# Design review of a minibinder against mannitol-specific phosphotransferase enzyme IIA

The binder covered a patch of helices and loops on the mannitol-specific phosphotransferase enzyme IIA component from Bacillales. The patch had a hydrophobic centre, bordered by histidines, charged side chains and exposed backbone.

Target sequence: MKMLSKEKIILNGKAKDKYEAVRMAGKLLVDAGHVAPEYVDKMLEREEIVSTYMGGGLAIPHGTKEAKNLIFSTGLSVVRFPEGVDFGGDEPAFIVIGIAAAGGDHMEVLTNVAMIFTEESNLERIMNAATEEEIADILEGGM

Starting minibinder, 70 residues: MSLEERYKEAVELFKELRPYRDVLSPMQQIIMHGAIEYYGDDNPSEELIEFIISAAKEAKEIIQKYLKSR

Structure prediction before any mutation:
């Protein structure tokens, strides 16, 4: 199963608040079969503990540590928010990447995501993408 | 020091630096976040551990420079 594919990407999302944004990213992971539906609740719980906003318009919601039994396979989801969503950071979040890492691979998956954003232009490329496939290619090309 | 001891030391350093995380790039913030959260729960490769250790040293340098300049 690919880590990211077009059915796990929302190109032009709109959300009232960060909780709706997290639910959108989580639902993509559920619909793709990566996680049980209850994982979305664990993503919401995790965001309330310490926000997953990482600066630069990027948030990386994921479940609590006890939610690992709810993860069936490793996968990512992406929701791009052209208008932004307030995650409590210095800027709105424009890119929200939902993360499920199976089998104790959390740090490896997070590092792969982090390395994409070493290249400054990749955030702008994602924001300017015309299709879900372009976003998938950028993220997989950086991994 | 053993790699395991150096890894634990890097995680403890990240915890000390966390109040200042906003001065770090998104990439650095993700590495800090993951290292703190998943230490003890994951079994990363030696190569990944070396990367995490290096990232902690870089974050320390950036934050120390910031603290001196304020």
């Amino acid at each position: 199963m690919k880590m990211l594919s077009k059915e796990k990407i929302i190109l032009n999302g709109k959300a009232k608040d960060k909780y709706e944004a997290v639910r959108m990213a989580g639902k993509l992971l559920v619909d793709a079969g990566h996680v049980a539906p209850e994982y979305v609740d664990k993503m919401l719980e995790r965001e309330e503990i310490v926000s997953t906003y990482m600066g630069g318009g990027l948030a990386i919601p994921h479940g609590t540590k006890e939610a690992k039994n709810l993860i069936f396979s490793t996968g990512l989801s992406v929701v791009r928010f052209p208008e932004g969503v307030d995650f409590g950071g210095d800027e709105p979040a424009f890119i929200v990447i939902g993360i499920a890492a199976a089998g104790g691979d959390h740090m490896e998956v997070l590092t792969n995501v982090a390395m994409i954003f070493t290249e400054e232009s990749n955030l702008e490329r994602i924001m300017n993408a015309a299709t879900e496939e372009e976003i998938a290619d950028i993220l997989e090309g950086g991994m | 020091m053993s790699l395991e001891e150096r890894y634990k030391e890097a995680v403890e350093l990240f915890k000390e630096l966390r109040p200042y995380r906003d001065v770090l790039s998104p990439m650095q913030q993700i590495i800090m976040h993951g290292a703190i959260e998943y230490y003890g729960d994951d079994n990363p490769s030696e190569e990944l551990i070396e990367f995490i250790i290096s990232a902690a040293k870089e974050a320390k340098e950036i934050i120390q420079k910031y603290l001196k300049s304020r």

All structures and outcomes here were computed, with no affinity measurement behind them.

At the start, the binder's second helix set I30 against target M54, I60, L110 and A114, while binder E37 and D41 formed salt bridges with target R46 and K65, respectively. The third helix lay over target M107, T111 and M115. Each candidate was made from the best design so far and compared with it, and all substitutions were in the binder.

1. Q29M, I31Y and D42L together were predicted to be very harmful. No reliable pose emerged, so only the original contacts could be examined. Binder Q29 had hydrogen-bonded to the backbone of target M54, I31 had rested against target M107, T111 and A114, and D42 had bonded to the backbone of target H106 and M107. Lost polar contacts or crowding by tyrosine may have been responsible.

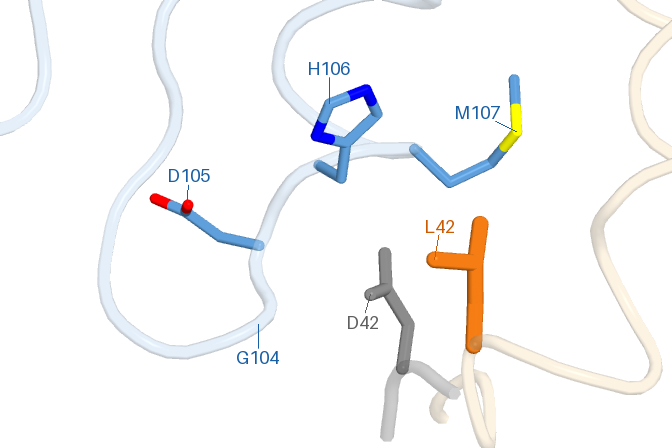
D42L beside target G104, H106 and M107, with the old side chain in gray, the new one in orange and target residues in blue. Only one of the repeated predictions is pictured each time, with dashes for its possible hydrogen bonds; the text counts only contacts that most of the models share.

2. E37Y with Y38A was expected to hurt. The new tyrosine reached target H62 and H106 and bonded to the G63 backbone, but gave up the salt bridge to target R46. Alanine touched target M107, losing the old ring's hydrogen bond to target H62 and its packing against L110. An aromatic ring one position earlier apparently could not replace the original pair.

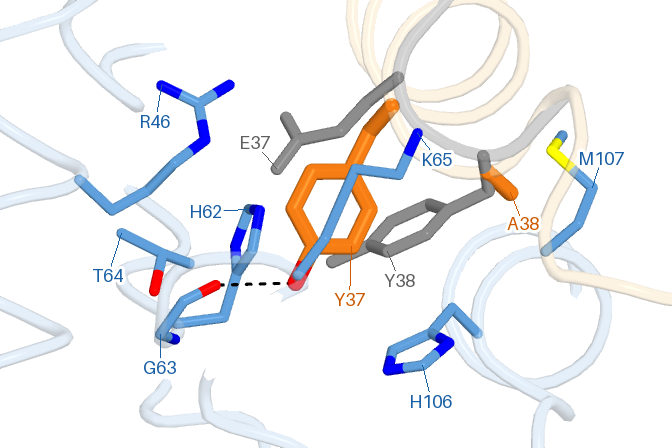
E37Y and Y38A among target R46, H62, G63, K65 and H106.

3. E37R and I52M were expected to hurt badly. Arginine stayed against target K65 but lost the salt bridge to target R46, while methionine met target M107 as isoleucine had. Binder R21 also lost its hydrogen bond to the target Y53 backbone. A positive charge beside basic target residues seemed the likelier cause.

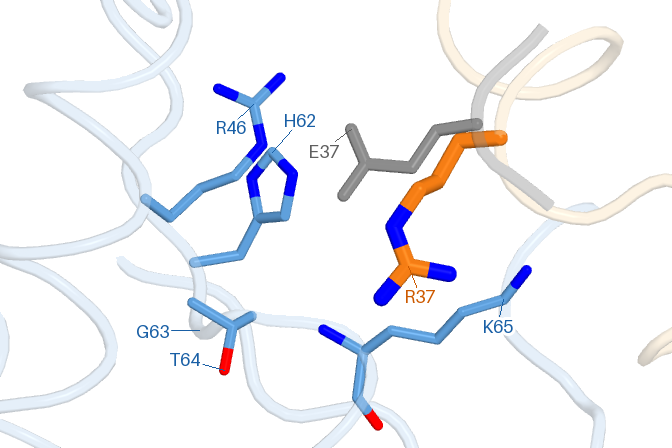
E37R near target R46, H62 and K65.

4. For E37L, D42K and L48F, the predicted harm was large. The binder could not be placed with confidence. The substitutions removed the acids that had engaged target R46 and H106, and enlarged a side chain that had fitted against target M107, E108 and T111. Their separate effects were unknown.

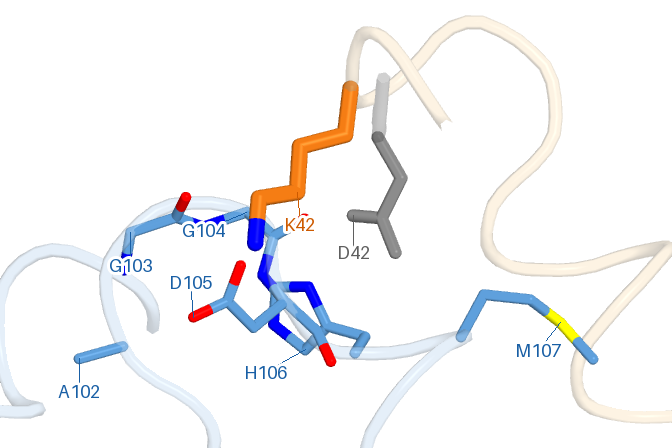
D42K, laid onto the earlier design's pose, near target G104, D105, H106 and M107.

5. A35Y with F51I was predicted to be very harmful. Where alanine had only grazed target M107, tyrosine packed against it and hydrogen-bonded to target T111. Isoleucine, however, scarcely reached target M115, whereas phenylalanine had covered both it and T111. Packing around target M107 also shifted from binder I31 and I52 to Y38, D42 and P44, suggesting that the pair had disturbed the fit along this target helix.

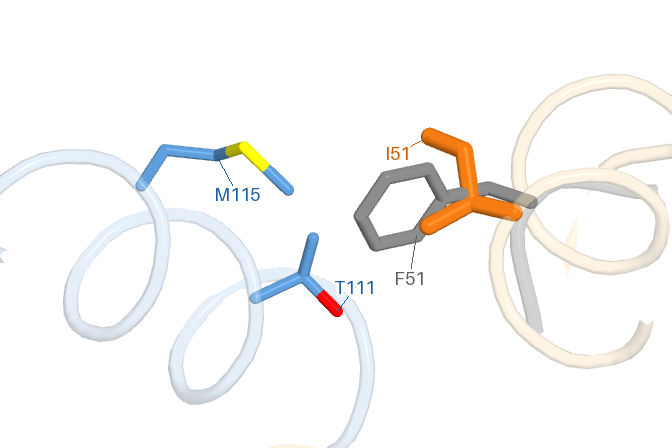
F51I opposite target T111 and M115.

6. E37F, Y38L and I52L were expected to hurt greatly. The complex was too uncertain for new contacts to be read. Phenylalanine could not reproduce the salt bridge to target R46, nor could leucine reproduce tyrosine's hydrogen bond to target H62, so this polar edge may have been poorly served.

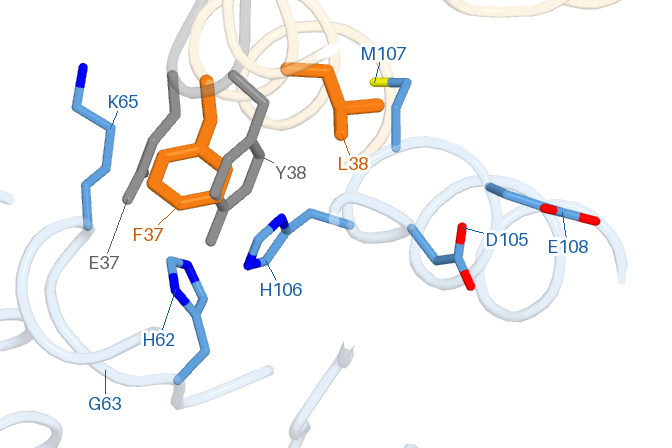
E37F and Y38L, overlaid on the earlier design's pose, with target H62, K65 and H106.

7. R21S and P26F were predicted to do severe harm. No dependable binding arrangement was found. Arginine had reached the backbone of target Y53, and proline had sat against target G55. Serine may have been too short, or phenylalanine awkward beside that loop, but the contacts could not settle the cause.

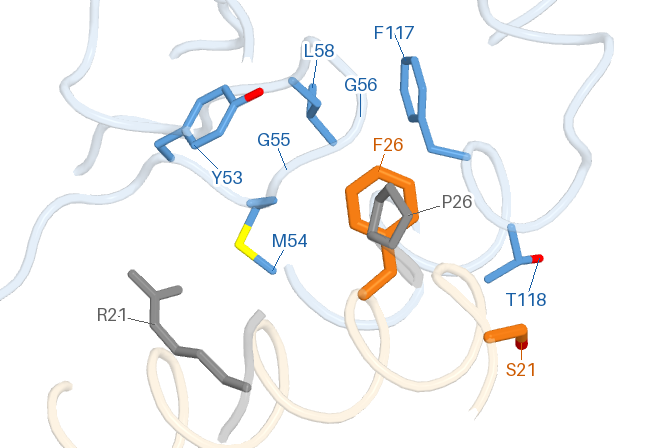
P26F and R21S near target Y53, M54, G55 and F117.

8. M27S with Q29R was expected to help, and this candidate became the best design so far. Serine kept methionine's contact with target A114, added a hydrogen bond to its backbone and touched target T118. Arginine preserved glutamine's contacts with target M54 and bonded to the target Y53 backbone, which binder R21 released. Both new side chains could donate hydrogen bonds, which plausibly suited the exposed carbonyls.

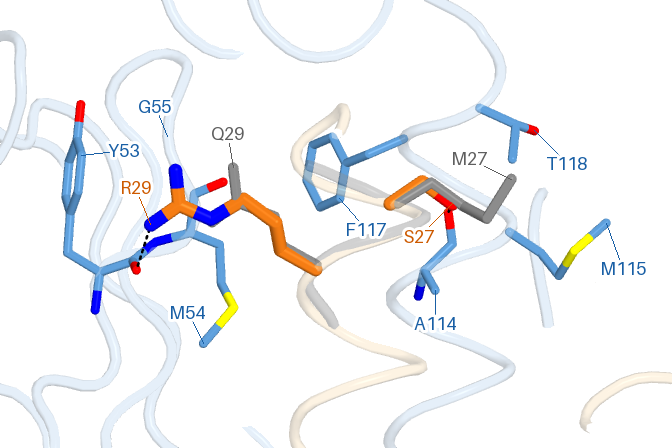
M27S and Q29R with target Y53, M54, A114 and T118.

9. A35S and D42E were predicted to be helpful, and both were carried forward. Serine, like alanine, only brushed target M107. Glutamate retained aspartate's hydrogen bonds to target H106 and M107 and added contact with target D105. The longer acid may have reached the backbone amides more comfortably, although it was not tried alone.

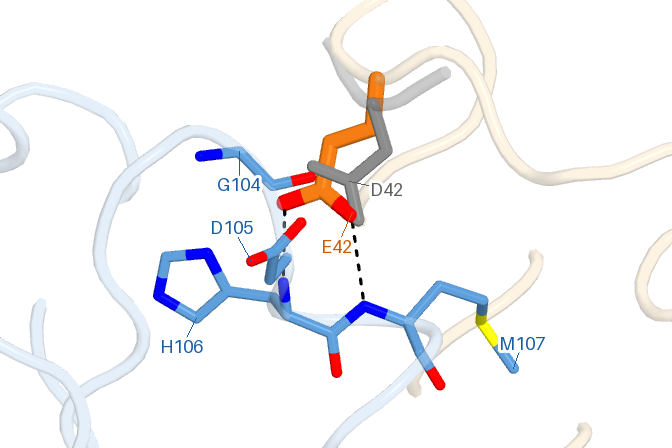
D42E beside target G104, D105, H106 and M107.

10. R29D with I31V was expected to hurt. Aspartate remained against target M54 but lost the bond to the target Y53 backbone, which binder R21 took back. Valine made only glancing contact where isoleucine had packed against target M107, T111 and A114, and binder H33 parted from target H62. Both replacements may have lacked reach, and aspartate was an unlikely partner for a carbonyl.

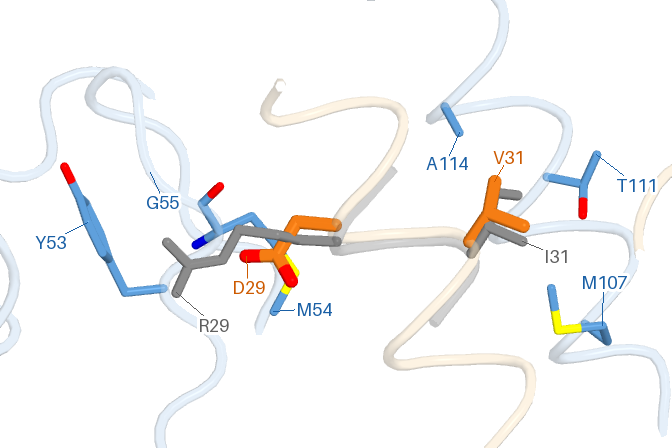
R29D and I31V with target Y53, M54, M107, T111 and A114.

11. P26I, H33E and L48T were predicted to be helpful, and all joined the best design so far. Isoleucine lay against target G55 and G56, where proline had met M54 and G55. Threonine gave up target M107 but hydrogen-bonded to target E108, as did the backbone of binder S45. Glutamate kept contact with target M54 while losing histidine's bonds to target R46 and H62, and the bond to target Y53 passed from binder R29 to R21. The new contacts may have outweighed those losses, but no single substitution could be credited.

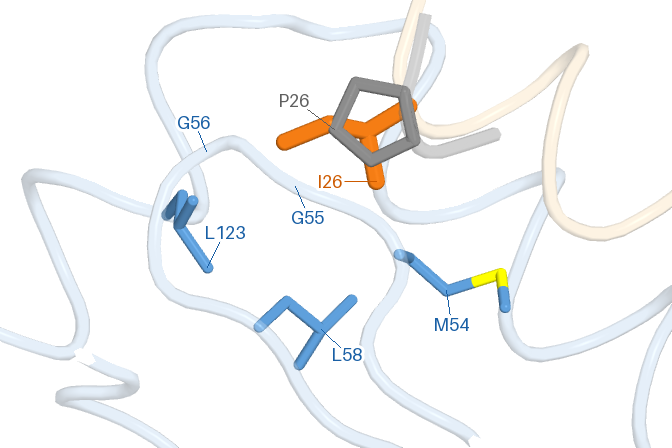
P26I beside target M54, G55 and G56.

12. I26L with E42K was predicted to be harmless but no improvement, so neither was kept. Leucine traded the target glycines for M54, L58 and F117. Lysine lost the bonds to target H106 and M107, gaining a salt bridge to target D105 and a bond to the G103 backbone. This loop seemed able to offer partners for either charge.

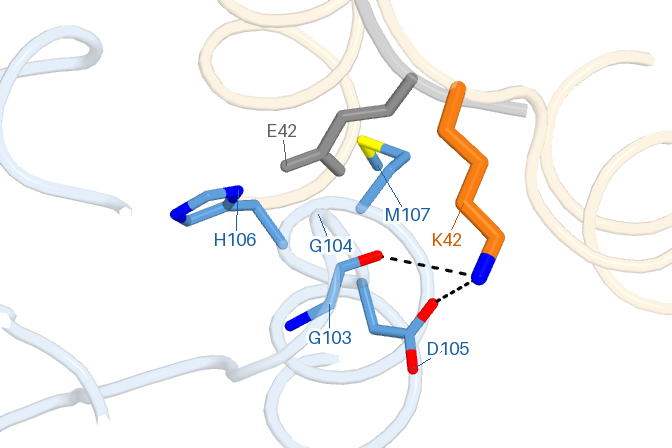
E42K near target G103, D105, H106 and M107.

13. R29F and F51W were expected to hurt. Tryptophan kept target T111 and M115 and extended to T118. Phenylalanine still touched target M54 but lacked arginine's hydrogen bond to its backbone, and binder R21 lost its bond to target Y53. The extra packing apparently did not repay the lost polar contacts.

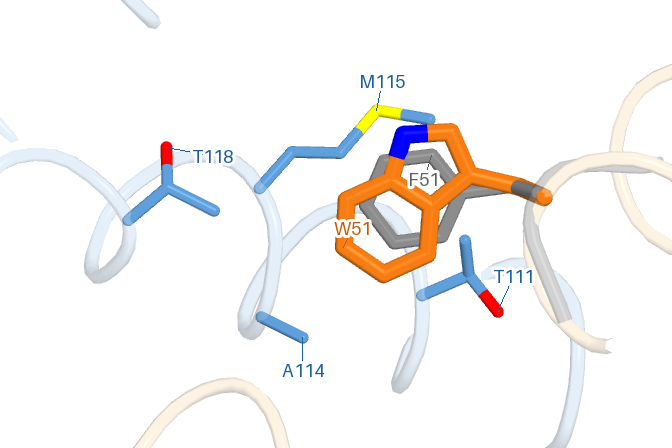
F51W facing target T111, M115 and T118.

14. The pairing of I26W and R29Q was predicted to be harmful. Tryptophan spread beyond the glycines to target L58, F117 and L123, and both new side chains bonded to the target G55 backbone. Arginine's bond to the target M54 backbone disappeared. That loss may have mattered, but the otherwise richer contacts did not explain the result.

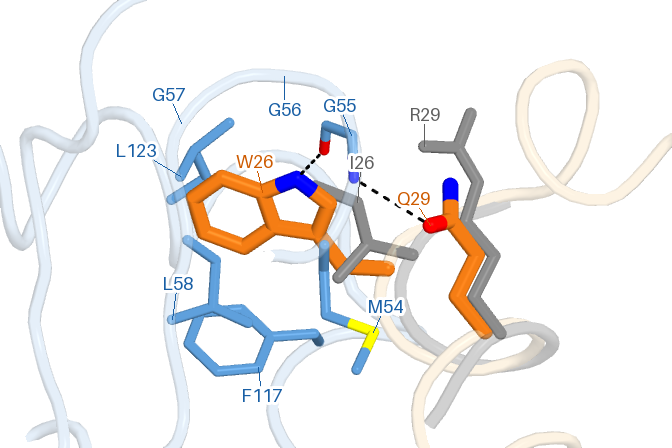
I26W and R29Q among target M54, G55, L58, F117 and L123.

15. R29M, S35N and E42R were expected to hurt. Methionine touched target M54 without bonding to its backbone, and asparagine stayed against target M107. Arginine exchanged target H106 and M107 for G103 and D105, while hydrogen bonds from binder R21 to target Y53 and binder E37 to target K65 were lost. Because lysine had made a similar exchange in candidate 12 without net harm, position 29 was a reasonable suspect.

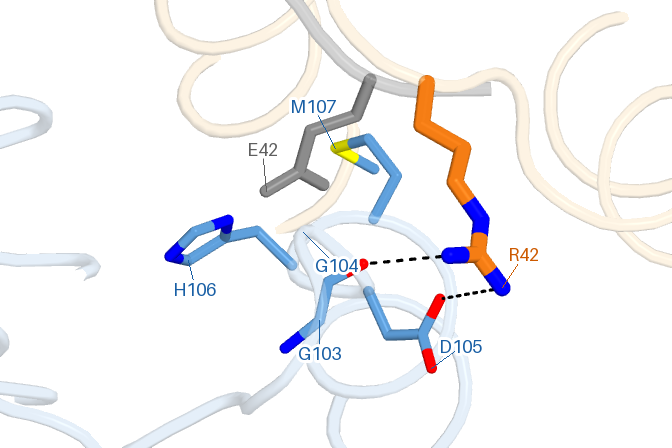
E42R near target G103, D105 and H106.

16. S27W with D41Q was expected neither to help nor to hurt, and was not retained. Tryptophan covered target A114, F117 and T118 as serine had, without the backbone hydrogen bond. Glutamine remained against target K65, without the salt bridge. Either those bonds contributed little or the larger ring compensated.

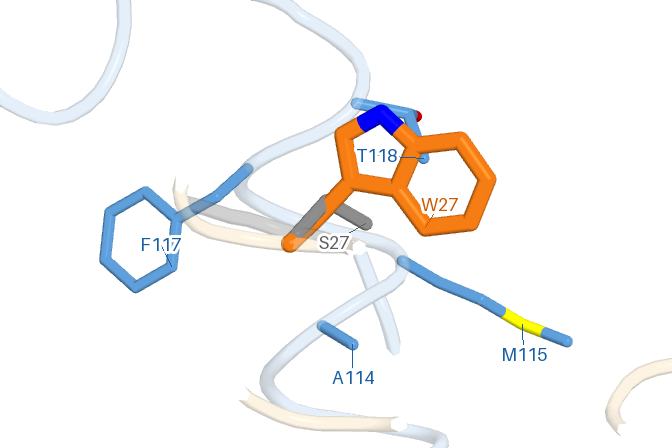
S27W beside target A114, F117 and T118.

17. R18M and I31L were predicted to be harmless, leaving the best design so far unchanged. Methionine lost a marginal contact with target V50, and leucine matched isoleucine's packing against target T111 and A114. Binder R29 switched its hydrogen bond from the backbone of target M54 to that of Y53, replacing binder R21 there. The similar hydrophobic bulk at position 31 probably preserved the fit.

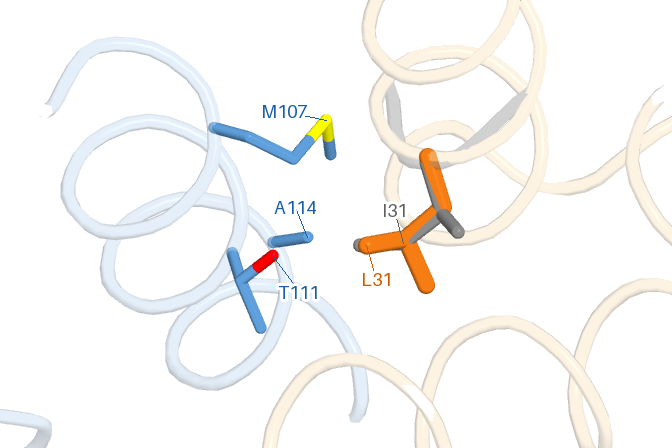
I31L opposite target M107, T111 and A114.

18. V11L, S27M and R29Q were expected to hurt severely. The model gave no trustworthy pose. Binder V11 had made no lasting target contact, whereas S27 and R29 had bonded to the backbone of target A114 and M54, respectively. Reversing the substitutions of candidate 8 could have explained the decline, though V11L might also have disturbed the binder's fold.

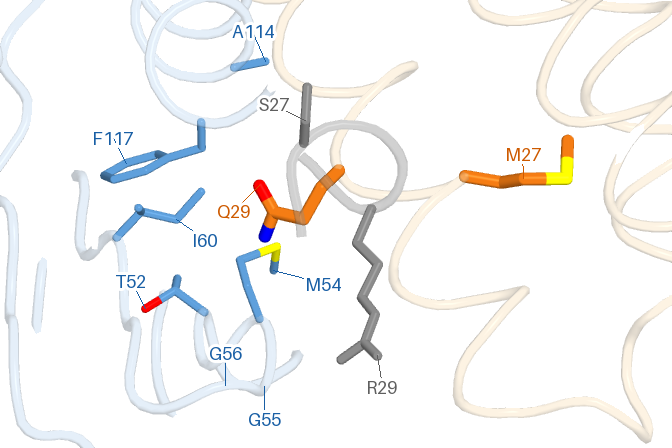
R29Q and S27M, laid onto the earlier design's pose, with target M54, G55, A114 and F117.

The best design overall was candidate 11, carrying P26I, M27S, Q29R, H33E, A35S, D42E and L48T. It was predicted to be far better than the starting design, and its interface was modelled with confidence.

Final sequence: MSLEERYKEAVELFKELRPYRDVLSISQRIIMEGSIEYYGDENPSEETIEFIISAAKEAKEIIQKYLKSR

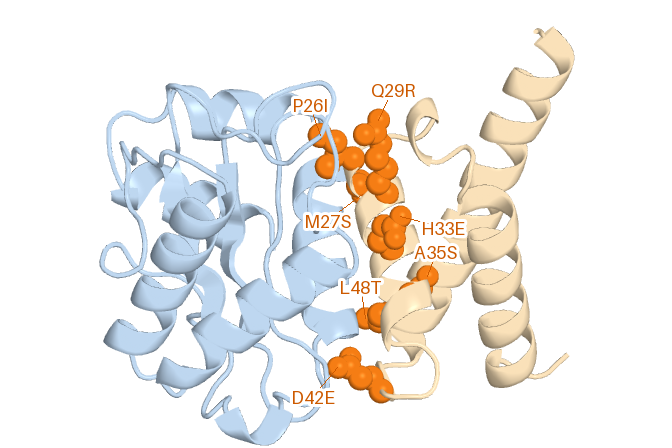
The whole final complex, with the target in pale blue, the binder in pale orange and side chains that differ from the start as orange spheres.

The predictions favored a hydrophobic centre surrounded by hydrogen bonds, many of them to the target's backbone. Binder I30, never varied, occupied that centre. It was supported by isoleucine or leucine at position 31, by F51 against target T111 and M115, and by I52 against target M107.

Around the centre, the favored binder had arginine at 29 for the backbone of target Y53 or M54, glutamate at 37 for target R46, and tyrosine at 38 for target H62. Isoleucine at 26 by the target's glycines, serine at 27 by target A114, glutamate at 42 by target H106 and threonine at 48 by target E108 all belonged to helpful combinations, although positions 26, 27 and 42 accepted alternatives in some settings.

The predictions argued against replacing binder R29, E37 or Y38, shrinking I31 or F51, or putting a bulky residue at position 35. Each of these warnings rested on combined substitutions. Larger aromatic side chains often touched more of the target, but no candidate that introduced one improved predicted binding.